# Changes to a nanobody against a Hyphomonadaceae HEPN domain protein

The target was the MAE-28990/MAE-18760-like HEPN domain-containing protein from Hyphomonadaceae.

Target sequence: MPWVSRPPSPETQVEIDNFNTFRGGFLSSFAQIEFTIGRLLARLNDTPPFKGALESVKFRFESRVDAFENFFSTRAELVDLKEEAEYLCSKIRTTYDLRNFLAHGIVRFDVDTGIFTIRRILPAASDPWREIQIEILSEAVNSHLSEMSLFCQRFMYFAREINDEYQLQF

Starting nanobody, numbered sequentially rather than by an antibody scheme: QVQLVESGGGLVRTGGSLRLSCAASGSTSRRPVVKWYRQAPGLQREWIATIGRNGNPNYASSVEGRFTGSRENEETVYLYLNNLEPEDTAVYYCEVVSYREMQSYWGQGTQVTVSS

Predicted structure:
């Protein structure tokens, strides 16, 4: 439940509920993309002609995105999909910052401005307790959810194309 | 809008052969992945073959070795059905997925009937 600066009116409670729905839907969509990248990498690595292309599972998510994109820039069998893969992976990287705020941040709603503020700790070399934040206007919440949902669908169709081509059974 | 037309079905005797075709018109500009299915009466639709963007085929185990898929051109793929058996009797469908439009398209089907 986002913290609010004063007791919520019925209208404010609708805003809070919409934000909670957005947070849940966004994280669910991102988790689908994250799982699918991991499964595609595993299935490609087990499937000729790509068998053995990866020596190890990448631990960090960003490294898995890089490995996934690299298939489409280096493999002759996939290079015709390179532009779409680059677009999708670029969008995933920019979306990952918001995902980290929604997954790890605390949320405050200011009823007077209609702003959700999300803060989290992101350590830096000079400040191990560094706090960073973002702001989301309450009126933009539904738009953010819709954009994420459409992006997830586009990514899943791309994954389906690879699966259909190589029968990866992901 | 993509439109798909299957053709080449018919009545053949056990051991016979047919060539099915799947022609896609109004496609999204390049060689689509084409998937072949069949459906016998009262059964679920069964995937049987996939013809990839570069013409590379993949087959279900039930038809591997007997059926051969190939790409003629950007719009048309073939499925050669060889050594047909009565259990191959079904309506055969092709599916094309427009991955950029996030839509799936199906043809009307073509009947294959194998007599003993």
């Amino acid at each position: 439940m986002p913290w609010v600066s004063r007791p919520p009116s019925p209208e404010t409670q609708v805003e809070i509920d919409n934000f909670n729905t957005f947070r849940g839907g966004f994280l669910s969509s991102f988790a689908q993309i994250e799982f699918t990248i991991g499964r595609l990498l595993a299935r490609l690595n087990d499937t000729p002609p790509f068998k053995g292309a990866l020596e190890s599972v990448k631990f960090r998510f960003e490294s898995r995105v890089d490995a996934f994109e690299n298939f489409f820039s280096t493999r002759a069998e996939l290079v015709d999909l390179k532009e779409e893969a680059e677009y999708l992976c670029s969008k995933i990287r920019t979306t990952y910052d918001l995902r980290n705020f929604l997954a790890h941040g605390i949320v405050r709603f200011d009823v007077d401005t209609g702003i959700f503020t999300i803060r989290r700790i992101l350590p830096a070399a000079s400040d191990p307790w560094r706090e960073i934040q973002i702001e989301i206007l309450s009126e933009a919440v539904n738009s953010h959810l819709s954009e994420m949902s459409l992006f997830c669908q586009r990514f899943m169709y791309f994954a389906r194309e690879i699966n259909d081509e190589y029968q990866l059974q992901f | 809008q993509v439109q798909l037309v299957e053709s080449g079905g018919g009545l053949v005797r056990t051991g016979g052969s047919l060539r099915l075709s799947c022609a896609a018109s109004g496609s999204t500009s390049r060689r689509p992945v084409v998937k072949w299915y069949r459906q016998a009466p009262g059964l679920q639709r069964e995937w049987i073959a996939t013809i990839g963007r570069n013409g590379n085929p993949n087959y279900a185990s039930s038809v591997e070795g007997r059926f051969t898929g190939s790409r003629e051109n950007e719009e048309t793929v073939y499925l050669y059905l060889n050594n047909l058996e009565p259990e191959d009797t079904a309506v055969y469908y092709c599916e094309v997925v427009s991955y950029r439009e996030m839509q799936s398209y199906w043809g009307q089907g073509t009947q294959v009937t194998v007599s003993s």

Nothing was measured in the laboratory; all structures and effects on binding were computed predictions.

## Methionine 102 to tryptophan

In the starting design, the first reference, Met102 of the binder's CDR3 loop lay against target Gln153, Arg154 and Tyr157, with a backbone hydrogen bond to Tyr157. With tryptophan there, predicted affinity decreased. The mutant could not be placed reliably on the target, perhaps because the rigid indole ring needed too much room.

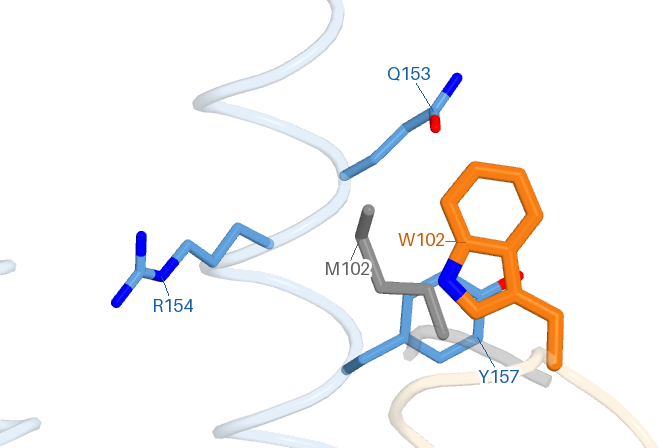
Methionine 102 (gray) to tryptophan (orange), with target Gln153, Arg154 and Tyr157 in blue. Only one of the repeated predictions is pictured each time, with dashes for its possible hydrogen bonds; the description keeps to bonds found in a majority of the models.

## Threonine 50 to glutamine

Thr50, in the binder's CDR2, hydrogen-bonded to target Gln167. Changing it to glutamine left predicted affinity about the same. The longer side chain kept that bond and added another to the backbone of target Asp164, a gain possibly offset by the cost of immobilizing it.

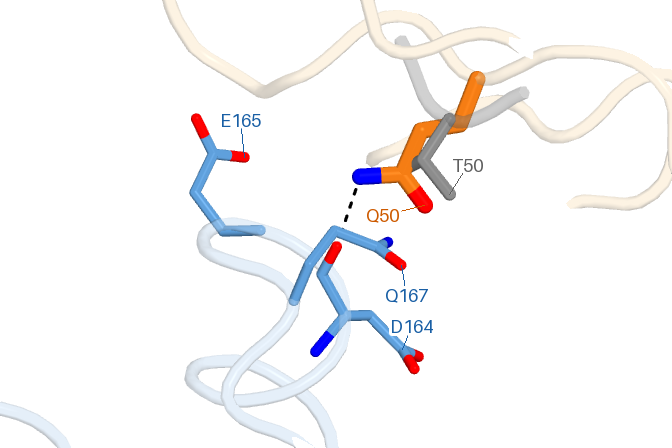
Threonine 50 to glutamine, near target Asp164 and Gln167.

## Asparagine 58 to leucine

Binder Asn58, also in CDR2, hydrogen-bonded to the backbone of target Glu165 and rested against Gln167. Leucine made little difference to predicted affinity. It lost the bond but packed against target Tyr166 and Gln167, apparently an even trade.

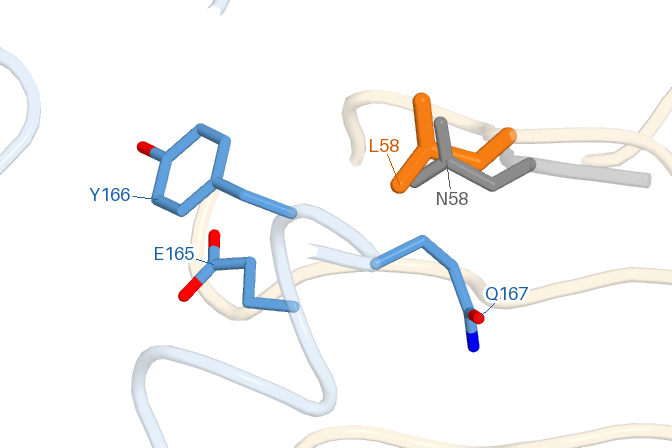
Asparagine 58 to leucine, beside target Glu165, Tyr166 and Gln167.

## Asparagine 54 to arginine

The binder's Asn54 only grazed target Glu77 and Glu165. Predicted affinity held steady in the arginine mutant. Arg54 lay against Glu77 without forming a salt bridge, which may be why the complementary charge added little.

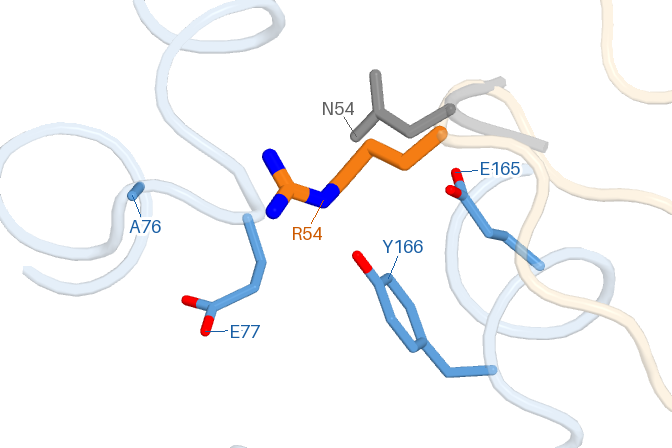
Asparagine 54 to arginine, near target Glu77 and Glu165.

## Tyrosine 99 to isoleucine

Tyr99, in CDR3, contacted target Tyr157, Arg160 and Glu161 and hydrogen-bonded to Asp164. Isoleucine increased predicted affinity, and this mutant replaced the starting design as the reference.

Ile99 settled against different target residues, Glu84 and Phe158, while the backbone of binder Val33 gained a hydrogen bond to target Glu161. The compact, branched hydrocarbon probably suited the nonpolar ring of Phe158 and may have let the neighboring loop sit closer.

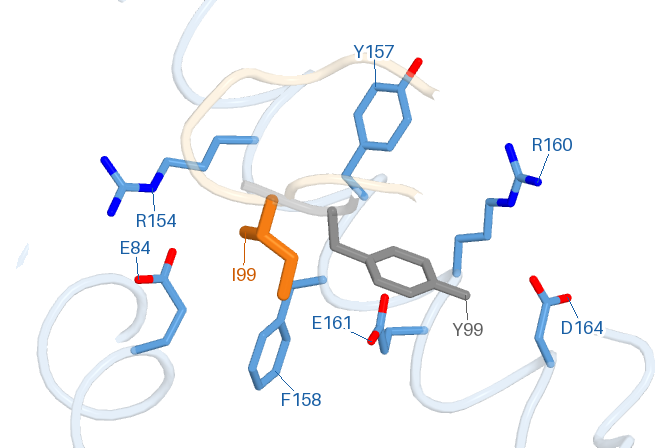
Tyrosine 99 to isoleucine, among target Glu84, Tyr157, Phe158, Glu161 and Asp164.

## Valine 97 to serine

Binder Val97, in CDR3, rested against target Tyr157 and Arg160. With serine, predicted affinity stayed close to that of the new reference. Ser97 touched only Tyr157. Elsewhere, binder Val33 lost its bond to target Glu161, and binder Arg53 exchanged its links to target Glu77 and Asp80 for a salt bridge with Glu161. That bridge may have offset the losses.

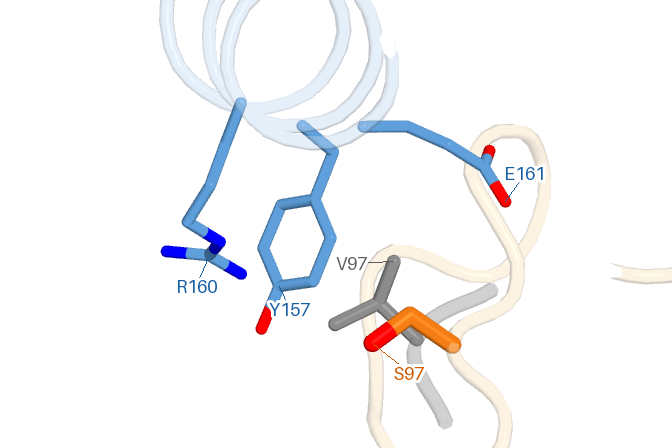
Valine 97 to serine, with target Tyr157, Arg160 and Glu161.

## Arginine 30 to glutamine

Arg30, in the binder's CDR1, formed a salt bridge with target Glu161. Predicted affinity was essentially unchanged by glutamine, although Gln30 made no lasting contact with the target. The bridge was probably worth little, as often happens when water can solvate the separated charges.

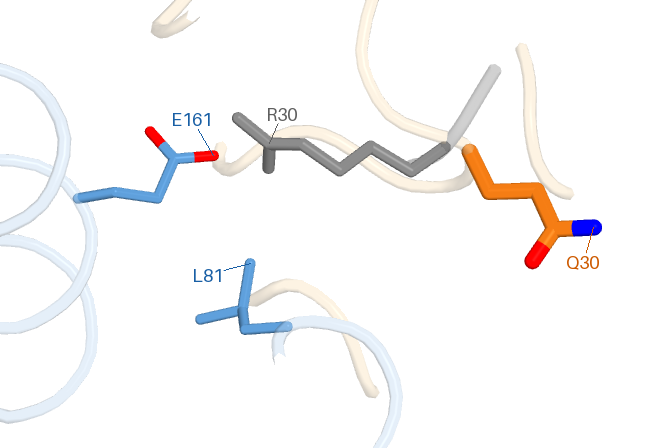
Arginine 30 to glutamine, near target Leu81 and Glu161.

## Arginine 100 to glutamine

In CDR3, Arg100 formed a salt bridge with target Glu84 but also lay against the positively charged target Arg154. The glutamine mutant roughly matched the reference in predicted affinity. Gln100 still touched Arg154, and removing an attraction together with a repulsion may have left the balance intact.

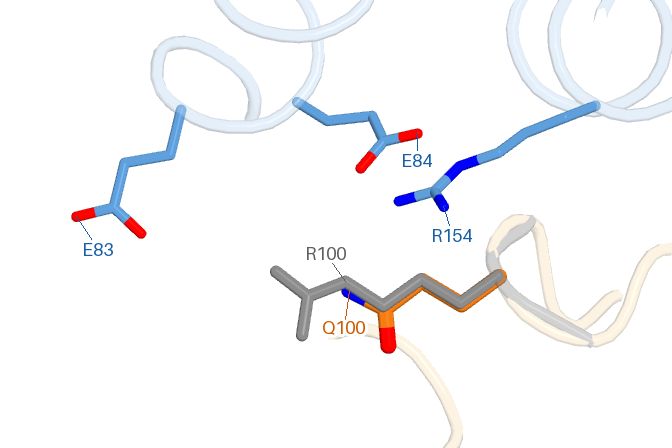
Arginine 100 to glutamine, with target Glu84 and Arg154.

## Arginine 53 to tyrosine

Arg53, in CDR2, formed salt bridges with target Asp80 and Glu165 and packed against Leu81 and Glu165. It also hydrogen-bonded to the backbone of target Glu77 and, through its own backbone, to Glu165. Tyrosine caused a large decrease in predicted affinity. No dependable arrangement of the complex emerged. A neutral ring presumably could not replace a flexible, positive side chain among these acidic residues.

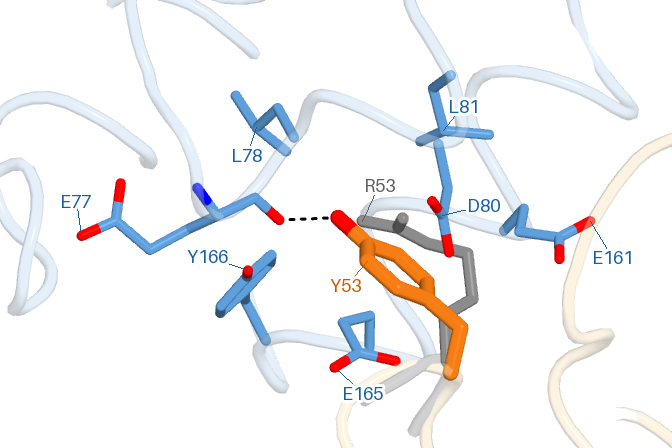
Arginine 53 to tyrosine, among target Glu77, Asp80, Leu81 and Glu165.

## Methionine 102 to alanine

In the reference carrying Ile99, binder Met102 touched target Leu150, Gln153, Arg154 and Tyr157, and its backbone hydrogen-bonded to Gln153. Predicted affinity increased with alanine, and the change joined the reference.

Ala102 kept only the packing against Gln153 and Tyr157, so added contacts could not explain the gain. Together with the tryptophan result, this suggested a tight spot where a small side chain let CDR3 fit more easily against the target helix.

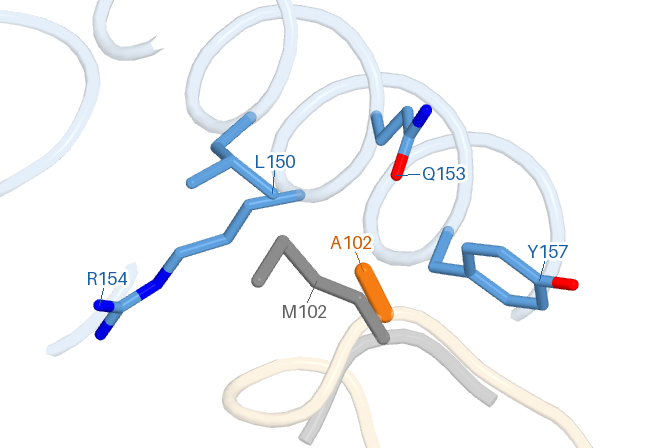
Methionine 102 to alanine, beside target Leu150, Gln153, Arg154 and Tyr157.

## Valine 97 to tyrosine

Binder Val97 still lay against target Tyr157 and Arg160. Changing it to tyrosine increased predicted affinity, making this mutant the reference.

Tyr97 kept those neighbors, reached target Glu161 and hydrogen-bonded to Asp164, much as the original Tyr99 had. Target Arg160 lost its salt bridge with binder Glu95, but also its proximity to the like charge of binder Lys35. Since serine had offered a hydroxyl without benefit, the ring's reach and surface probably mattered.

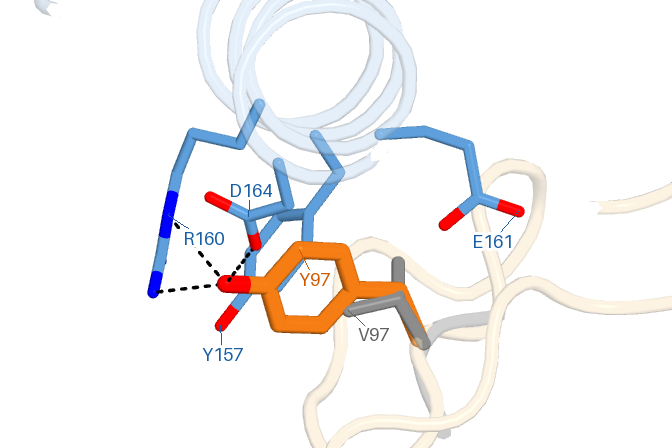
Valine 97 to tyrosine, with target Tyr157, Arg160, Glu161 and Asp164.

## Proline 32 to valine

Pro32, in CDR1, made only glancing contact with target Glu161. Valine brought no clear shift in predicted affinity. It was just as peripheral, which likely limited its effect. Meanwhile, binder Arg30 gained contact with target Leu81, and binder Ile99 lost a contact it had acquired with Glu161.

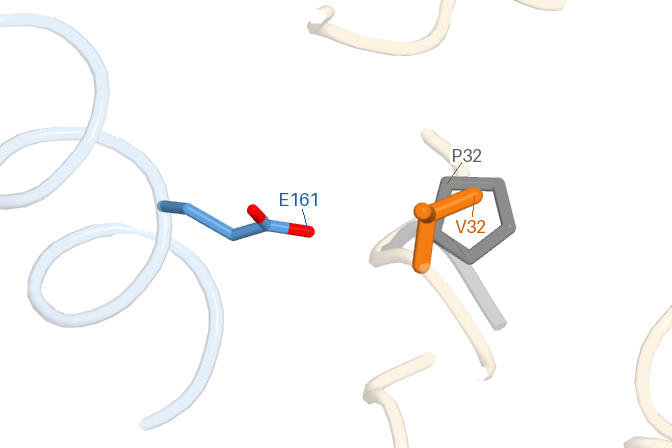
Proline 32 to valine, near target Glu161.

## Serine 104 to leucine

Ser104, in CDR3, scarcely reached target Tyr157. Predicted affinity decreased sharply with leucine. Yet Leu104 packed against Tyr157, and binder Asn54 gained a hydrogen bond to the backbone of target Glu77. These contacts did not explain the loss, though the larger side chain might have strained the loop.

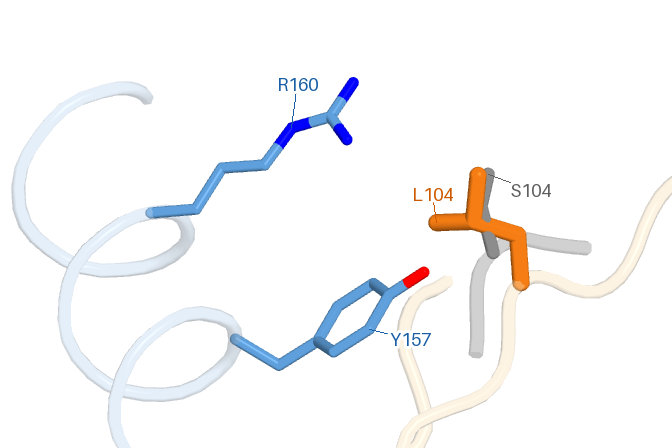
Serine 104 to leucine, beside target Tyr157 and Arg160.

## Alanine 102 to phenylalanine

Binder Ala102 sat against target Gln153 and Tyr157. A steep decrease in predicted affinity followed the change to phenylalanine, and the nanobody's placement became uncertain. As with tryptophan, the likely difficulty was a bulky ring in limited space.

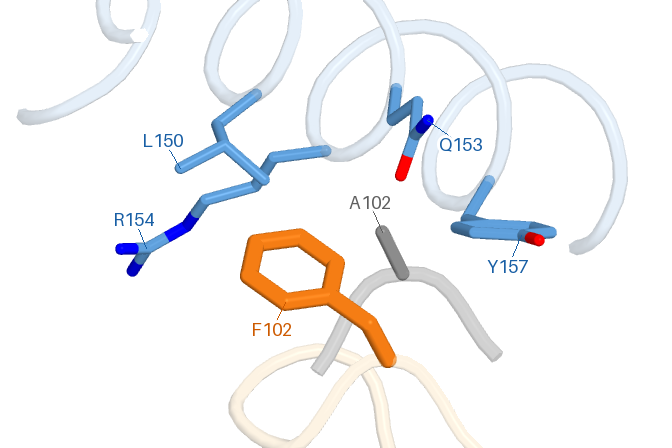
Alanine 102 to phenylalanine, with target Leu150, Gln153, Arg154 and Tyr157.

## Valine 33 to isoleucine

Val33, in CDR1, contacted target Glu161 and Glu165, with a backbone hydrogen bond to Glu161. Isoleucine left predicted affinity about level. Ile33 lost the bond but added packing against target Asp164.

Salt bridges formed between binder Arg53 and target Glu161, and between binder Glu95 and target Arg160. However, binder Lys35 again approached Arg160, and binder Asn58 lost its bond to target Glu165. Gains and losses apparently cancelled.

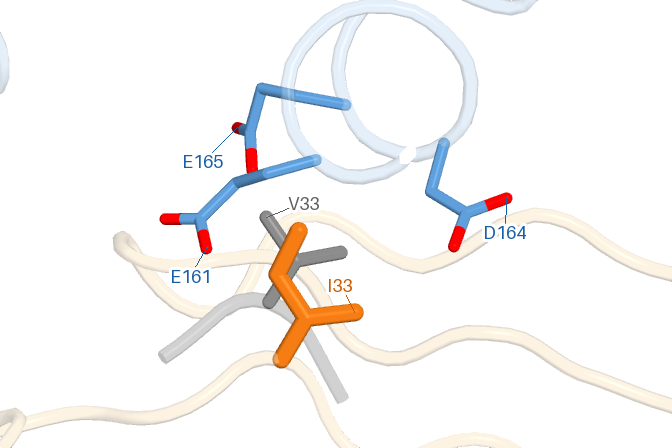
Valine 33 to isoleucine, near target Glu161, Asp164 and Glu165.

## The final design

The best design carried tyrosine 99 to isoleucine, methionine 102 to alanine and valine 97 to tyrosine, all in CDR3. Its predicted affinity showed a large increase over the start, and its interface was modelled with confidence.

Final sequence: QVQLVESGGGLVRTGGSLRLSCAASGSTSRRPVVKWYRQAPGLQREWIATIGRNGNPNYASSVEGRFTGSRENEETVYLYLNNLEPEDTAVYYCEVYSIREAQSYWGQGTQVTVSS

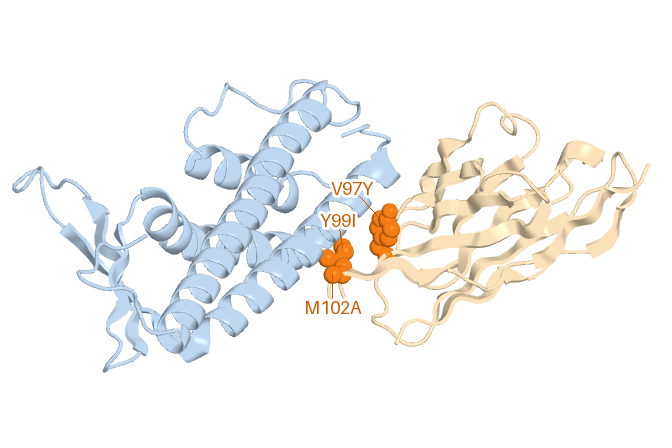
The final complex, with the target pale blue, the binder pale orange and the changed side chains as orange spheres.

## What this target wants from a binder

The predictions favored positive charge facing the acidic part of this largely helical site. Binder Arg53 appeared to be an anchor, pairing with target Asp80 and Glu165. Binder Arg31 and Lys35 formed salt bridges with target Asp80 and Asp164, respectively, though neither was varied. The charges at binder positions 30 and 100 were individually dispensable, and the changes tried at 32, 33, 50, 54 and 58 made little difference.

In CDR3, the predictions favored tyrosine at 97 to reach target Asp164, a branched hydrophobic residue at 99 against target Phe158, and a small residue at 102 against target Gln153 and Tyr157. They disfavored aromatic bulk at 102, leucine in place of Ser104, and tyrosine in place of Arg53.